# Mutating a minibinder against a Wzt C-terminal domain

The target is a Wzt C-terminal domain-containing protein from a Candidatus Aminicenantes bacterium.

Target sequence: MEQISTPMVNAMLVCDSVIDEAITNKKSLMGIFENINVTEFPYVHHSLCVYVKLTQIGGKHYFRLELIDLQNGTINAKIETPEALTIDESKDTLEFVYTLKNLRFKHAGDYEFRILVDQNLVYKKSFGVQKQPRGK

Starting binder: DRELRVKISDDITVTLRKDEDGKLYYFIFPNGKNFTPYLYQLESEEEFEREMELLEKLKKIVEELKQ

Structure prediction before any mutation:
């Protein structure tokens, strides 16, 4: 009996933007980062993208991206499928490009992006918000 | 918690939500071939109410087009 395949995240990257190249159908991730430096709070980050590449994801699935404030365990941002997506089982990979605007941060600390498929945590990625000292 | 969700087409649903922590945002999760979800975090209750009014109007338009 074959084991049921589980979704796998092949890549998860936070960046400034993602460009779709019309001729090649390739994506370019611009300005990859894992931390932001902030001088004062509250801080509003104007825009960022989260690129996620998944495999073994055919069939009907619910997807959720969460940004967790690890200091207090609260959800800083969440975006989820309104209904199950049907993914063609013939595809090797699936790419999500999440665009998140006006993310509000009340304090510095460790945060974590999480990808959930069918309510199961599949991957997590550290994201840091660091307080930049004013000039020395 | 307060939420309004409008399915514009088979491929696009818009959700406007005030979550249990009081955060205000809308998001668009496409269901089609392009998997480019979009979230915008709103700054104020005033902005939320304006977006809610606009989304209610959109819901009516979509319902009328289904007739």
């Amino acid at each position: 009996m074959e084991q049921i395949s589980t979704p796998m995240v092949n890549a998860m990257l936070v960046c400034d933007s993602v460009i779709d190249e019309a001729i090649t159908n390739k994506k370019s991730l611009m300005g990859i980062f894992e931390n932001i430096n902030v001088t004062e709070f509250p801080y509003v980050h104007h825009s960022l993208c989260v690129y996620v590449k998944l495999t073994q994801i055919g069939g009907k699935h619910y997807f959720r991206l969460e940004l967790i404030d690890l200091q207090n365990g609260t959800i800083n941002a969440k975006i989820e499928t309104p209904e199950a997506l049907t993914i063609d089982e013939s595809k090797d990979t699936l790419e999500f490009v999440y665009t998140l605007k006006n993310l509000r941060f009340k304090h510095a600390g460790d945060y974590e992006f999480r990808i959930l498929v069918d309510q199961n945590l599949v991957y997590k990625k550290s994201f840091g918000v660091q307080k930049q000292p004013r000039g020395k | 918690d307060r939420e309004l969700r409008v399915k514009i087409s088979d491929d696009i649903t818009v959700t406007l939500r005030k979550d249990e922590d009081g955060k205000l945002y809308y998001f668009i999760f496409p269901n089609g071939k392009n998997f480019t979800p979009y979230l915008y975090q709103l700054e104020s209750e005033e902005e939320f109410e304006r977006e809610m009014e606009l989304l209610e109007k959109l819901k009516k338009i979509v319902e009328e087009l289904k007739q």

Every structure and every change in binding described here is a computer prediction, not a laboratory measurement.

## The strands and loops around target I79

Round 1 makes F27Y and L39F in the starting binder, and predicted affinity increases. On the binder's third strand, Y27 stays against target I79 and E80 and adds a hydrogen bond to E80. On the fourth, F39 keeps leucine's contacts with target I79 and L100 and also reaches A77 and L103, probably filling this hydrophobic patch better. Both mutations carry forward in the working design.

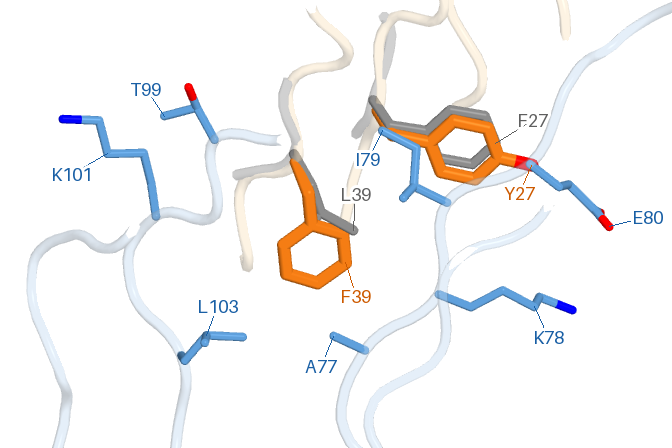
L39F and F27Y near target A77, I79, E80 and L103, with old side chains gray, new ones orange and target residues blue. Only one of the repeated predictions is pictured each time, with dashes for its possible hydrogen bonds; the description keeps to bonds found in a majority of the models.

In round 2, T36K and P37F bring a predicted loss. In the binder's loop, K36 gains a salt bridge to target D20 and F37 reaches target I79. However, binder Y27 loses I79 and binder K7 loses its salt bridge to target E83, so the new ring may be nudging the binder out of place.

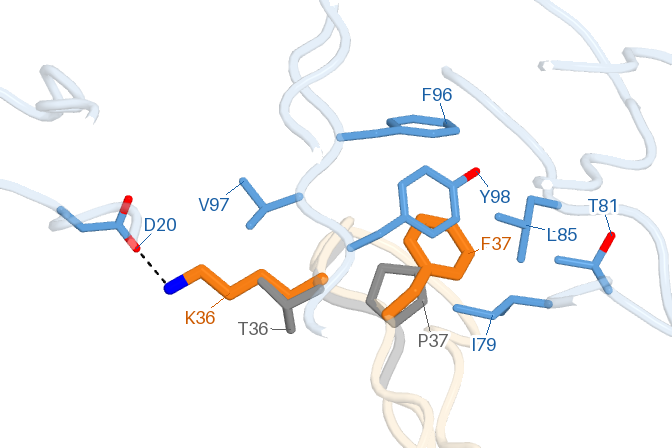
P37F and T36K with target D20, I79 and F96.

Round 3 combines F29I, P37A, Y38D and Y40V, and the modelled interface deteriorates. Every side chain shrinks. I29 gives up target P82, L85 and F96, A37 also leaves F96, and replacing the tyrosines removes most of their contact with target T99, K101 and N102. Lost packing is the likely cause.

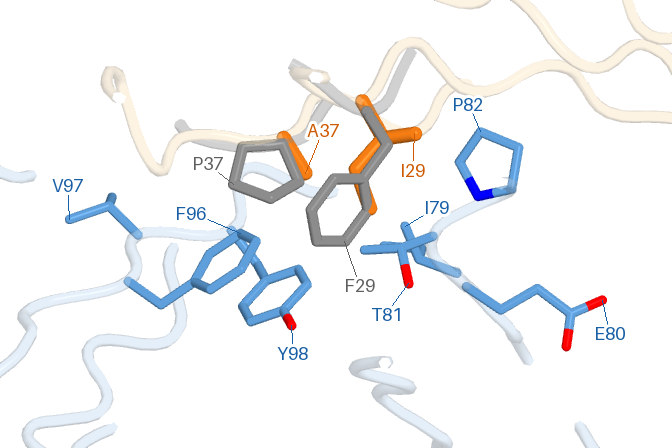
F29I and P37A with target I79, P82 and F96.

With F35M and P37A, round 4 is predicted to bind worse. M35 keeps the backbone hydrogen bond to target V97 but misses I87, while A37 again loses target F96. Either loop mutation could be responsible.

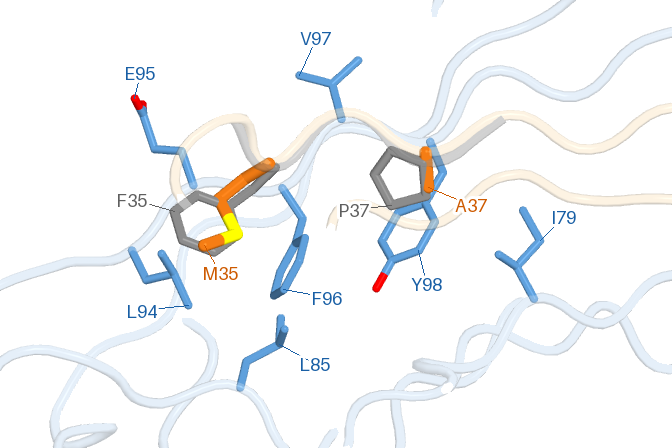
F35M and P37A near target L85, L94 and F96.

## The flanks at target I75, E80 and R104

Round 5 introduces D21Y and K23N, and the modelled interface improves. Both old residues only graze the target. Now Y21 lies against target T74 and I75, while N23 hydrogen bonds to the I75 backbone and rests on N76. An aromatic ring and a short amide seem to suit this uncharged stretch, and both join the working design.

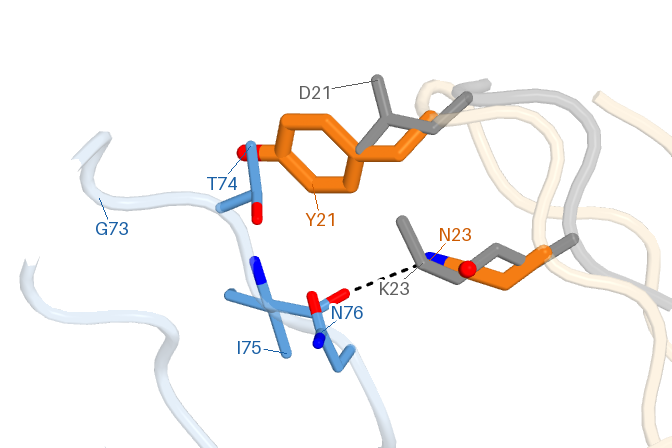
K23N and D21Y beside target T74, I75 and N76.

R5L, Y25E, F35L and Q41F give a large predicted loss in round 6. The variant cannot be placed reliably, so its contacts are unknown. In the working design, R5 forms a salt bridge with target E80 and Q41 hydrogen bonds to the backbone of target R104, interactions that hydrophobic side chains cannot supply.

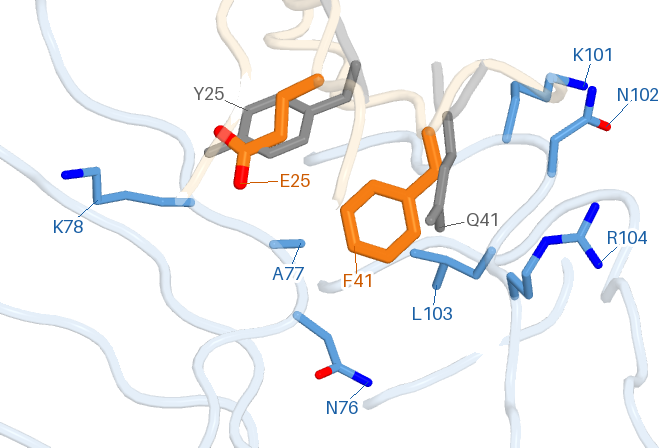
Q41F and Y25E near target K78 and R104, with the variant laid onto the earlier pose.

Round 7 tries R5K, N23D, N31K and Q41R, and predicted affinity decreases sharply. K31 gains a salt bridge to target E83, but K5 loses the one to target E80 and D23 loses the hydrogen bond to target I75. R41 also puts a positive charge beside target R104, where repulsion is likely.

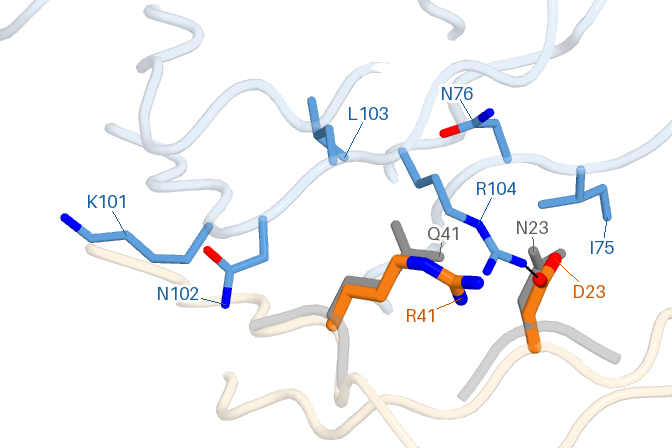
Q41R and N23D with target I75, N102 and R104.

In round 8, R17G, F29I, N31S and F39M make the modelled interface deteriorate markedly. M39 loses target A77 and L103, I29 loses target E80 and F96, and S31 hardly reaches target L85. Any relief from removing binder R17, which sits near the like-charged target K78, appears outweighed by the thinner packing.

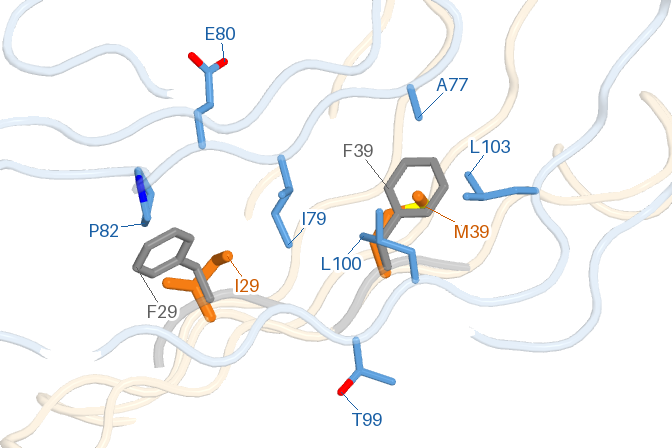
F39M and F29I with target A77, I79 and L103.

Round 9 pairs R5Q with R17P for a predicted loss. Neutral Q5 cannot form the salt bridge to target E80 and only brushes P82. P17 removes the charge near target K78, but proline lacks a backbone NH and may disturb the binder's second strand.

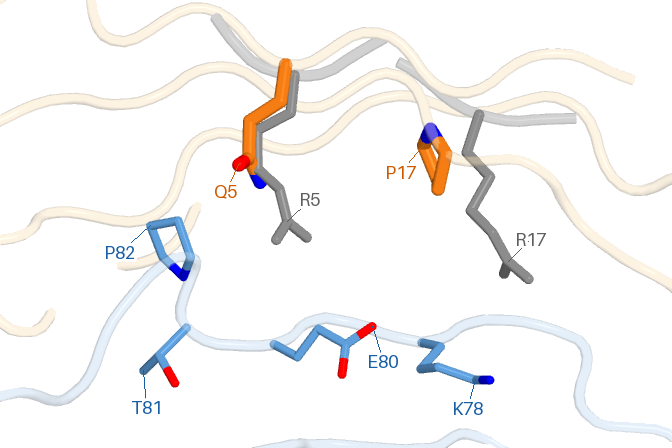
R5Q and R17P near target K78, E80 and P82.

R5A and F29Q, in round 10, yield a variant predicted to bind far worse. The binder shifts to a different pose, with A5 off the target. Where F29 covers target I79 through P82 as well as F96, Q29 meets only L85, suggesting that the ring helps seat the binder.

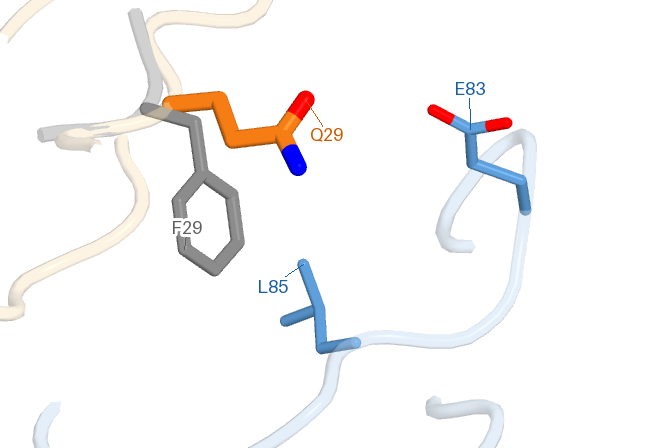
F29Q near target E83 and L85, with the old binder laid onto the new pose.

## Along the target strand from L94 to R104

Round 11 makes N31A and Y38D, and predicted affinity is essentially unchanged. A31 leaves target L85, D38 gives up most contact with target T99 and K101, and binder Y40 loses target N102. These contacts appear dispensable here, but neither mutation is kept.

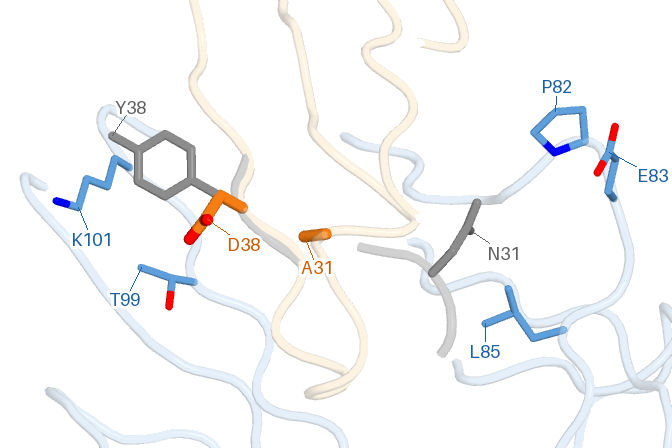
Y38D and N31A with target L85, T99 and K101.

A large predicted loss follows R17W, Y25N, T36I and Q41E in round 12.

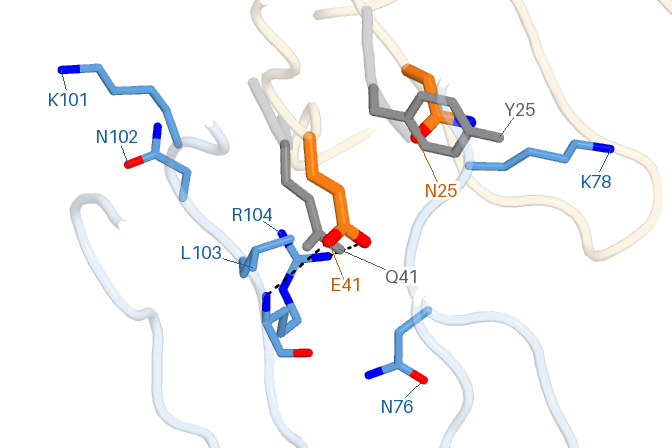
Q41E and Y25N near target K78, N102 and R104.

In round 13, F35W and Q41Y decrease predicted affinity. Although larger, W35 keeps target L85, L94 and F96 but no longer meets I87, perhaps because its ring fits awkwardly. Y41 retains backbone pairing with target K101 but loses glutamine's hydrogen bond to the target R104 backbone.

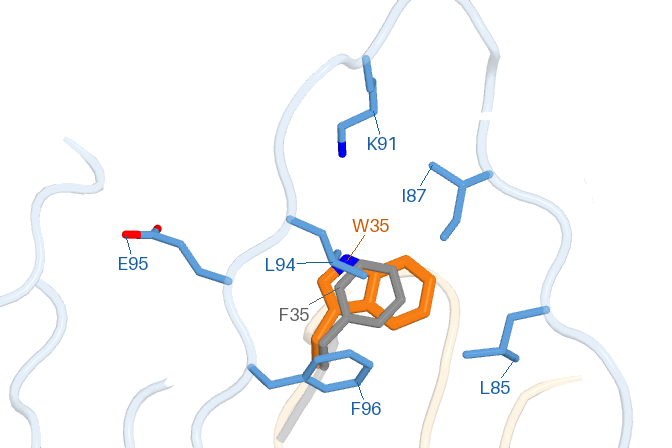
F35W among target L85, I87, L94 and F96.

Round 14 tests N23K and Q41M, and the modelled interface deteriorates. K23 still touches target N76, and M41 still touches target N102 and R104, but the hydrogen bonds to the target backbone at I75 and R104 disappear. The amides seem to offer something that contact alone does not replace.

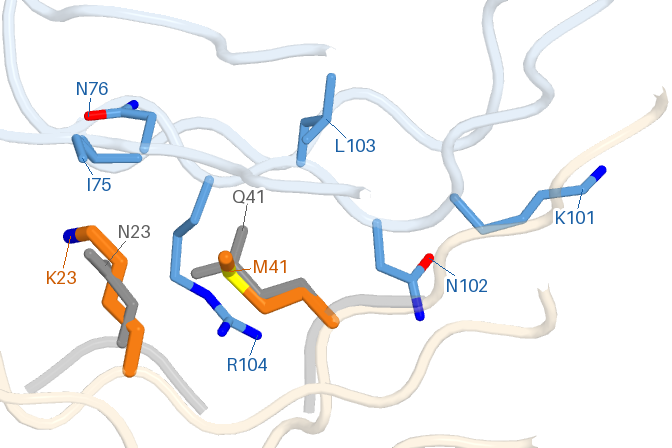
Q41M and N23K with target I75, N76 and R104.

R17L, N31P, P37S and E43R produce a steep predicted loss in round 15. R43 comes against target R104, while P31 leaves target L85 and S37 leaves target F96. Adding one proline and removing another may also reshape the loop that leads into the binder's fourth strand.

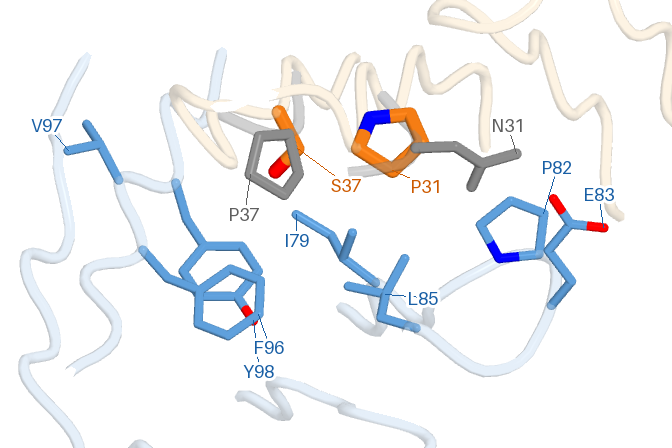
P37S and N31P near target L85, F96 and Y98.

Round 16, with R5L and T36L, is predicted to bind worse. L36 makes fuller contact with target V97, but L5 forfeits the salt bridge to target E80 and most contact with P82. The added hydrophobic contact apparently does not make up for the arginine.

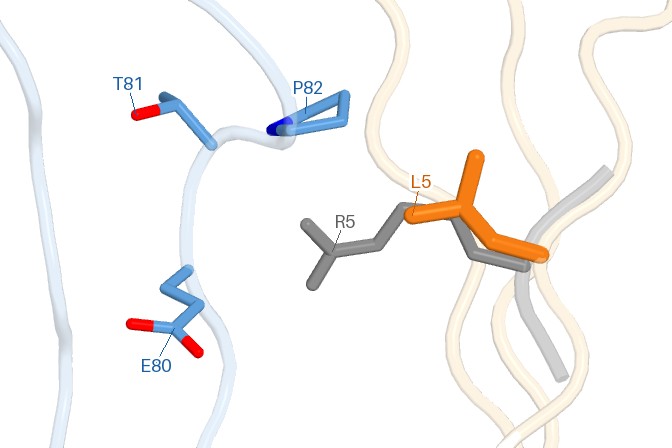
R5L beside target E80, T81 and P82.

## The binder's loops and neighbouring strands

Round 17 brings N31L, K33D, N34T and F35I, for a predicted gain. L31 stays on target L85, and D33 just reaches target K91, L94 and E95. Whereas N34 has no stable contact, T34 hydrogen bonds to target K27 and rests against E95. I35 gives up target L85 and I87 but keeps L94 and F96 and adds a backbone hydrogen bond with E95.

Threonine and isoleucine are beta-branched and favor an extended backbone, so they may lengthen the pairing with the target strand. The result also suggests that losing target I87 does not by itself explain rounds 4 and 13. All four mutations enter the working design.

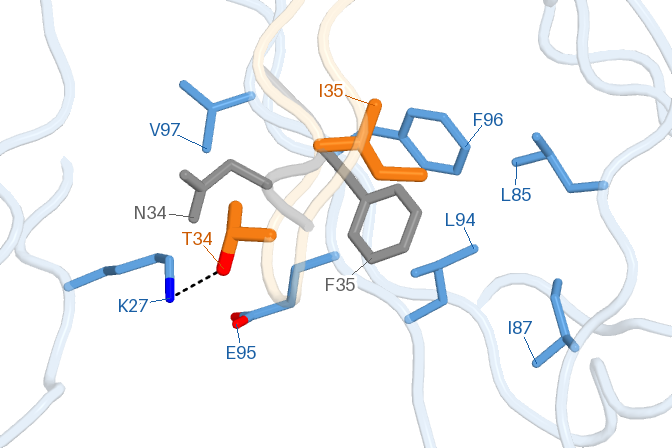
F35I and N34T with target K27, L94, E95 and F96.

In round 18, F29Y, T34G, P37Y and Q41E decrease predicted affinity greatly. Y29 trades target I79 and E80 for L85, and G34 loses target K27 and E95. Y37 gains target F96, and E41 keeps its hydrogen bonds to target K101 and R104 but not N102. Crowding by the tyrosines and a looser loop are both plausible causes.

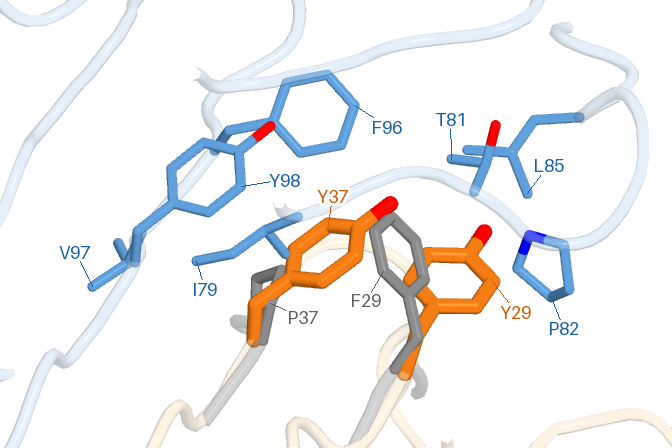
P37Y and F29Y near target I79, L85 and F96.

Round 19 makes Y21F and N23F, and the modelled interface deteriorates severely. F21 leaves target T74 and only skims I75, while F23 loses the hydrogen bond to the target I75 backbone. Hydrophobic rings alone do not seem to hold this partly polar edge.

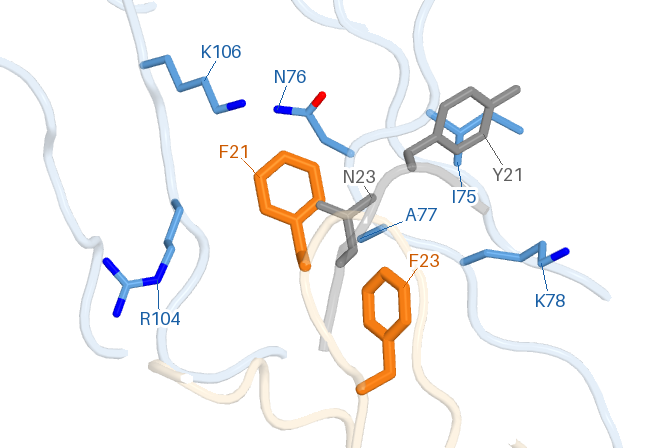
Y21F and N23F near target I75 and N76, with the old binder laid onto the new pose.

## The whole interface

The best design comes from round 17 and is predicted to bind far better than the start, with a confidently modelled interface. It carries D21Y, K23N, F27Y, N31L, K33D, N34T, F35I and L39F.

Final binder: DRELRVKISDDITVTLRKDEYGNLYYYIFPLGDTITPYFYQLESEEEFEREMELLEKLKKIVEELKQ

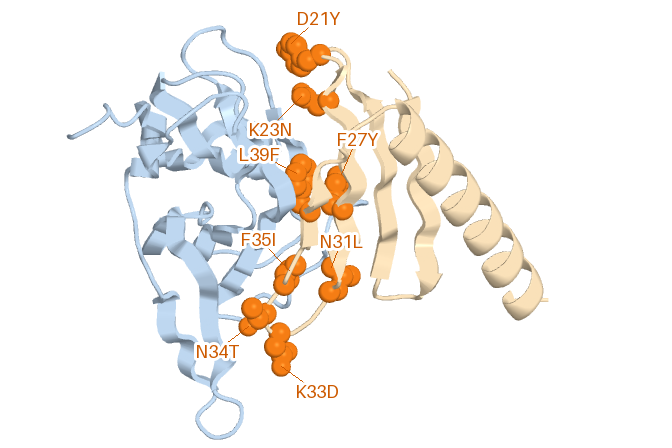
The final complex, with the target pale blue, the binder pale orange and side chains that differ from the start as orange spheres.

Every round changes several residues, so preferences at single positions are inferences. The predictions favor a binder whose positions 35, 37, 39 and 41 pair backbone to backbone with the target strand from E95 to K101, preceded by a residue such as threonine at 34 that can hydrogen bond to target K27. They favor well-fitted hydrophobic side chains alongside: binder Y27, F29, P37 and F39 around target I79, and binder I35 against target L94 and F96.

At the edges, the predictions favor polar groups: arginine at binder position 5 for target E80, tyrosine at 21 against target T74 and I75, and neutral amides at 23 and 41 for the target backbone. Binder positions 31 and 38 appear more tolerant. The predictions argue against removing the rings at 29 or 39, replacing the proline at 37, placing a positive charge at 41, and trading the edge hydrogen bonds or salt bridge for hydrophobic bulk.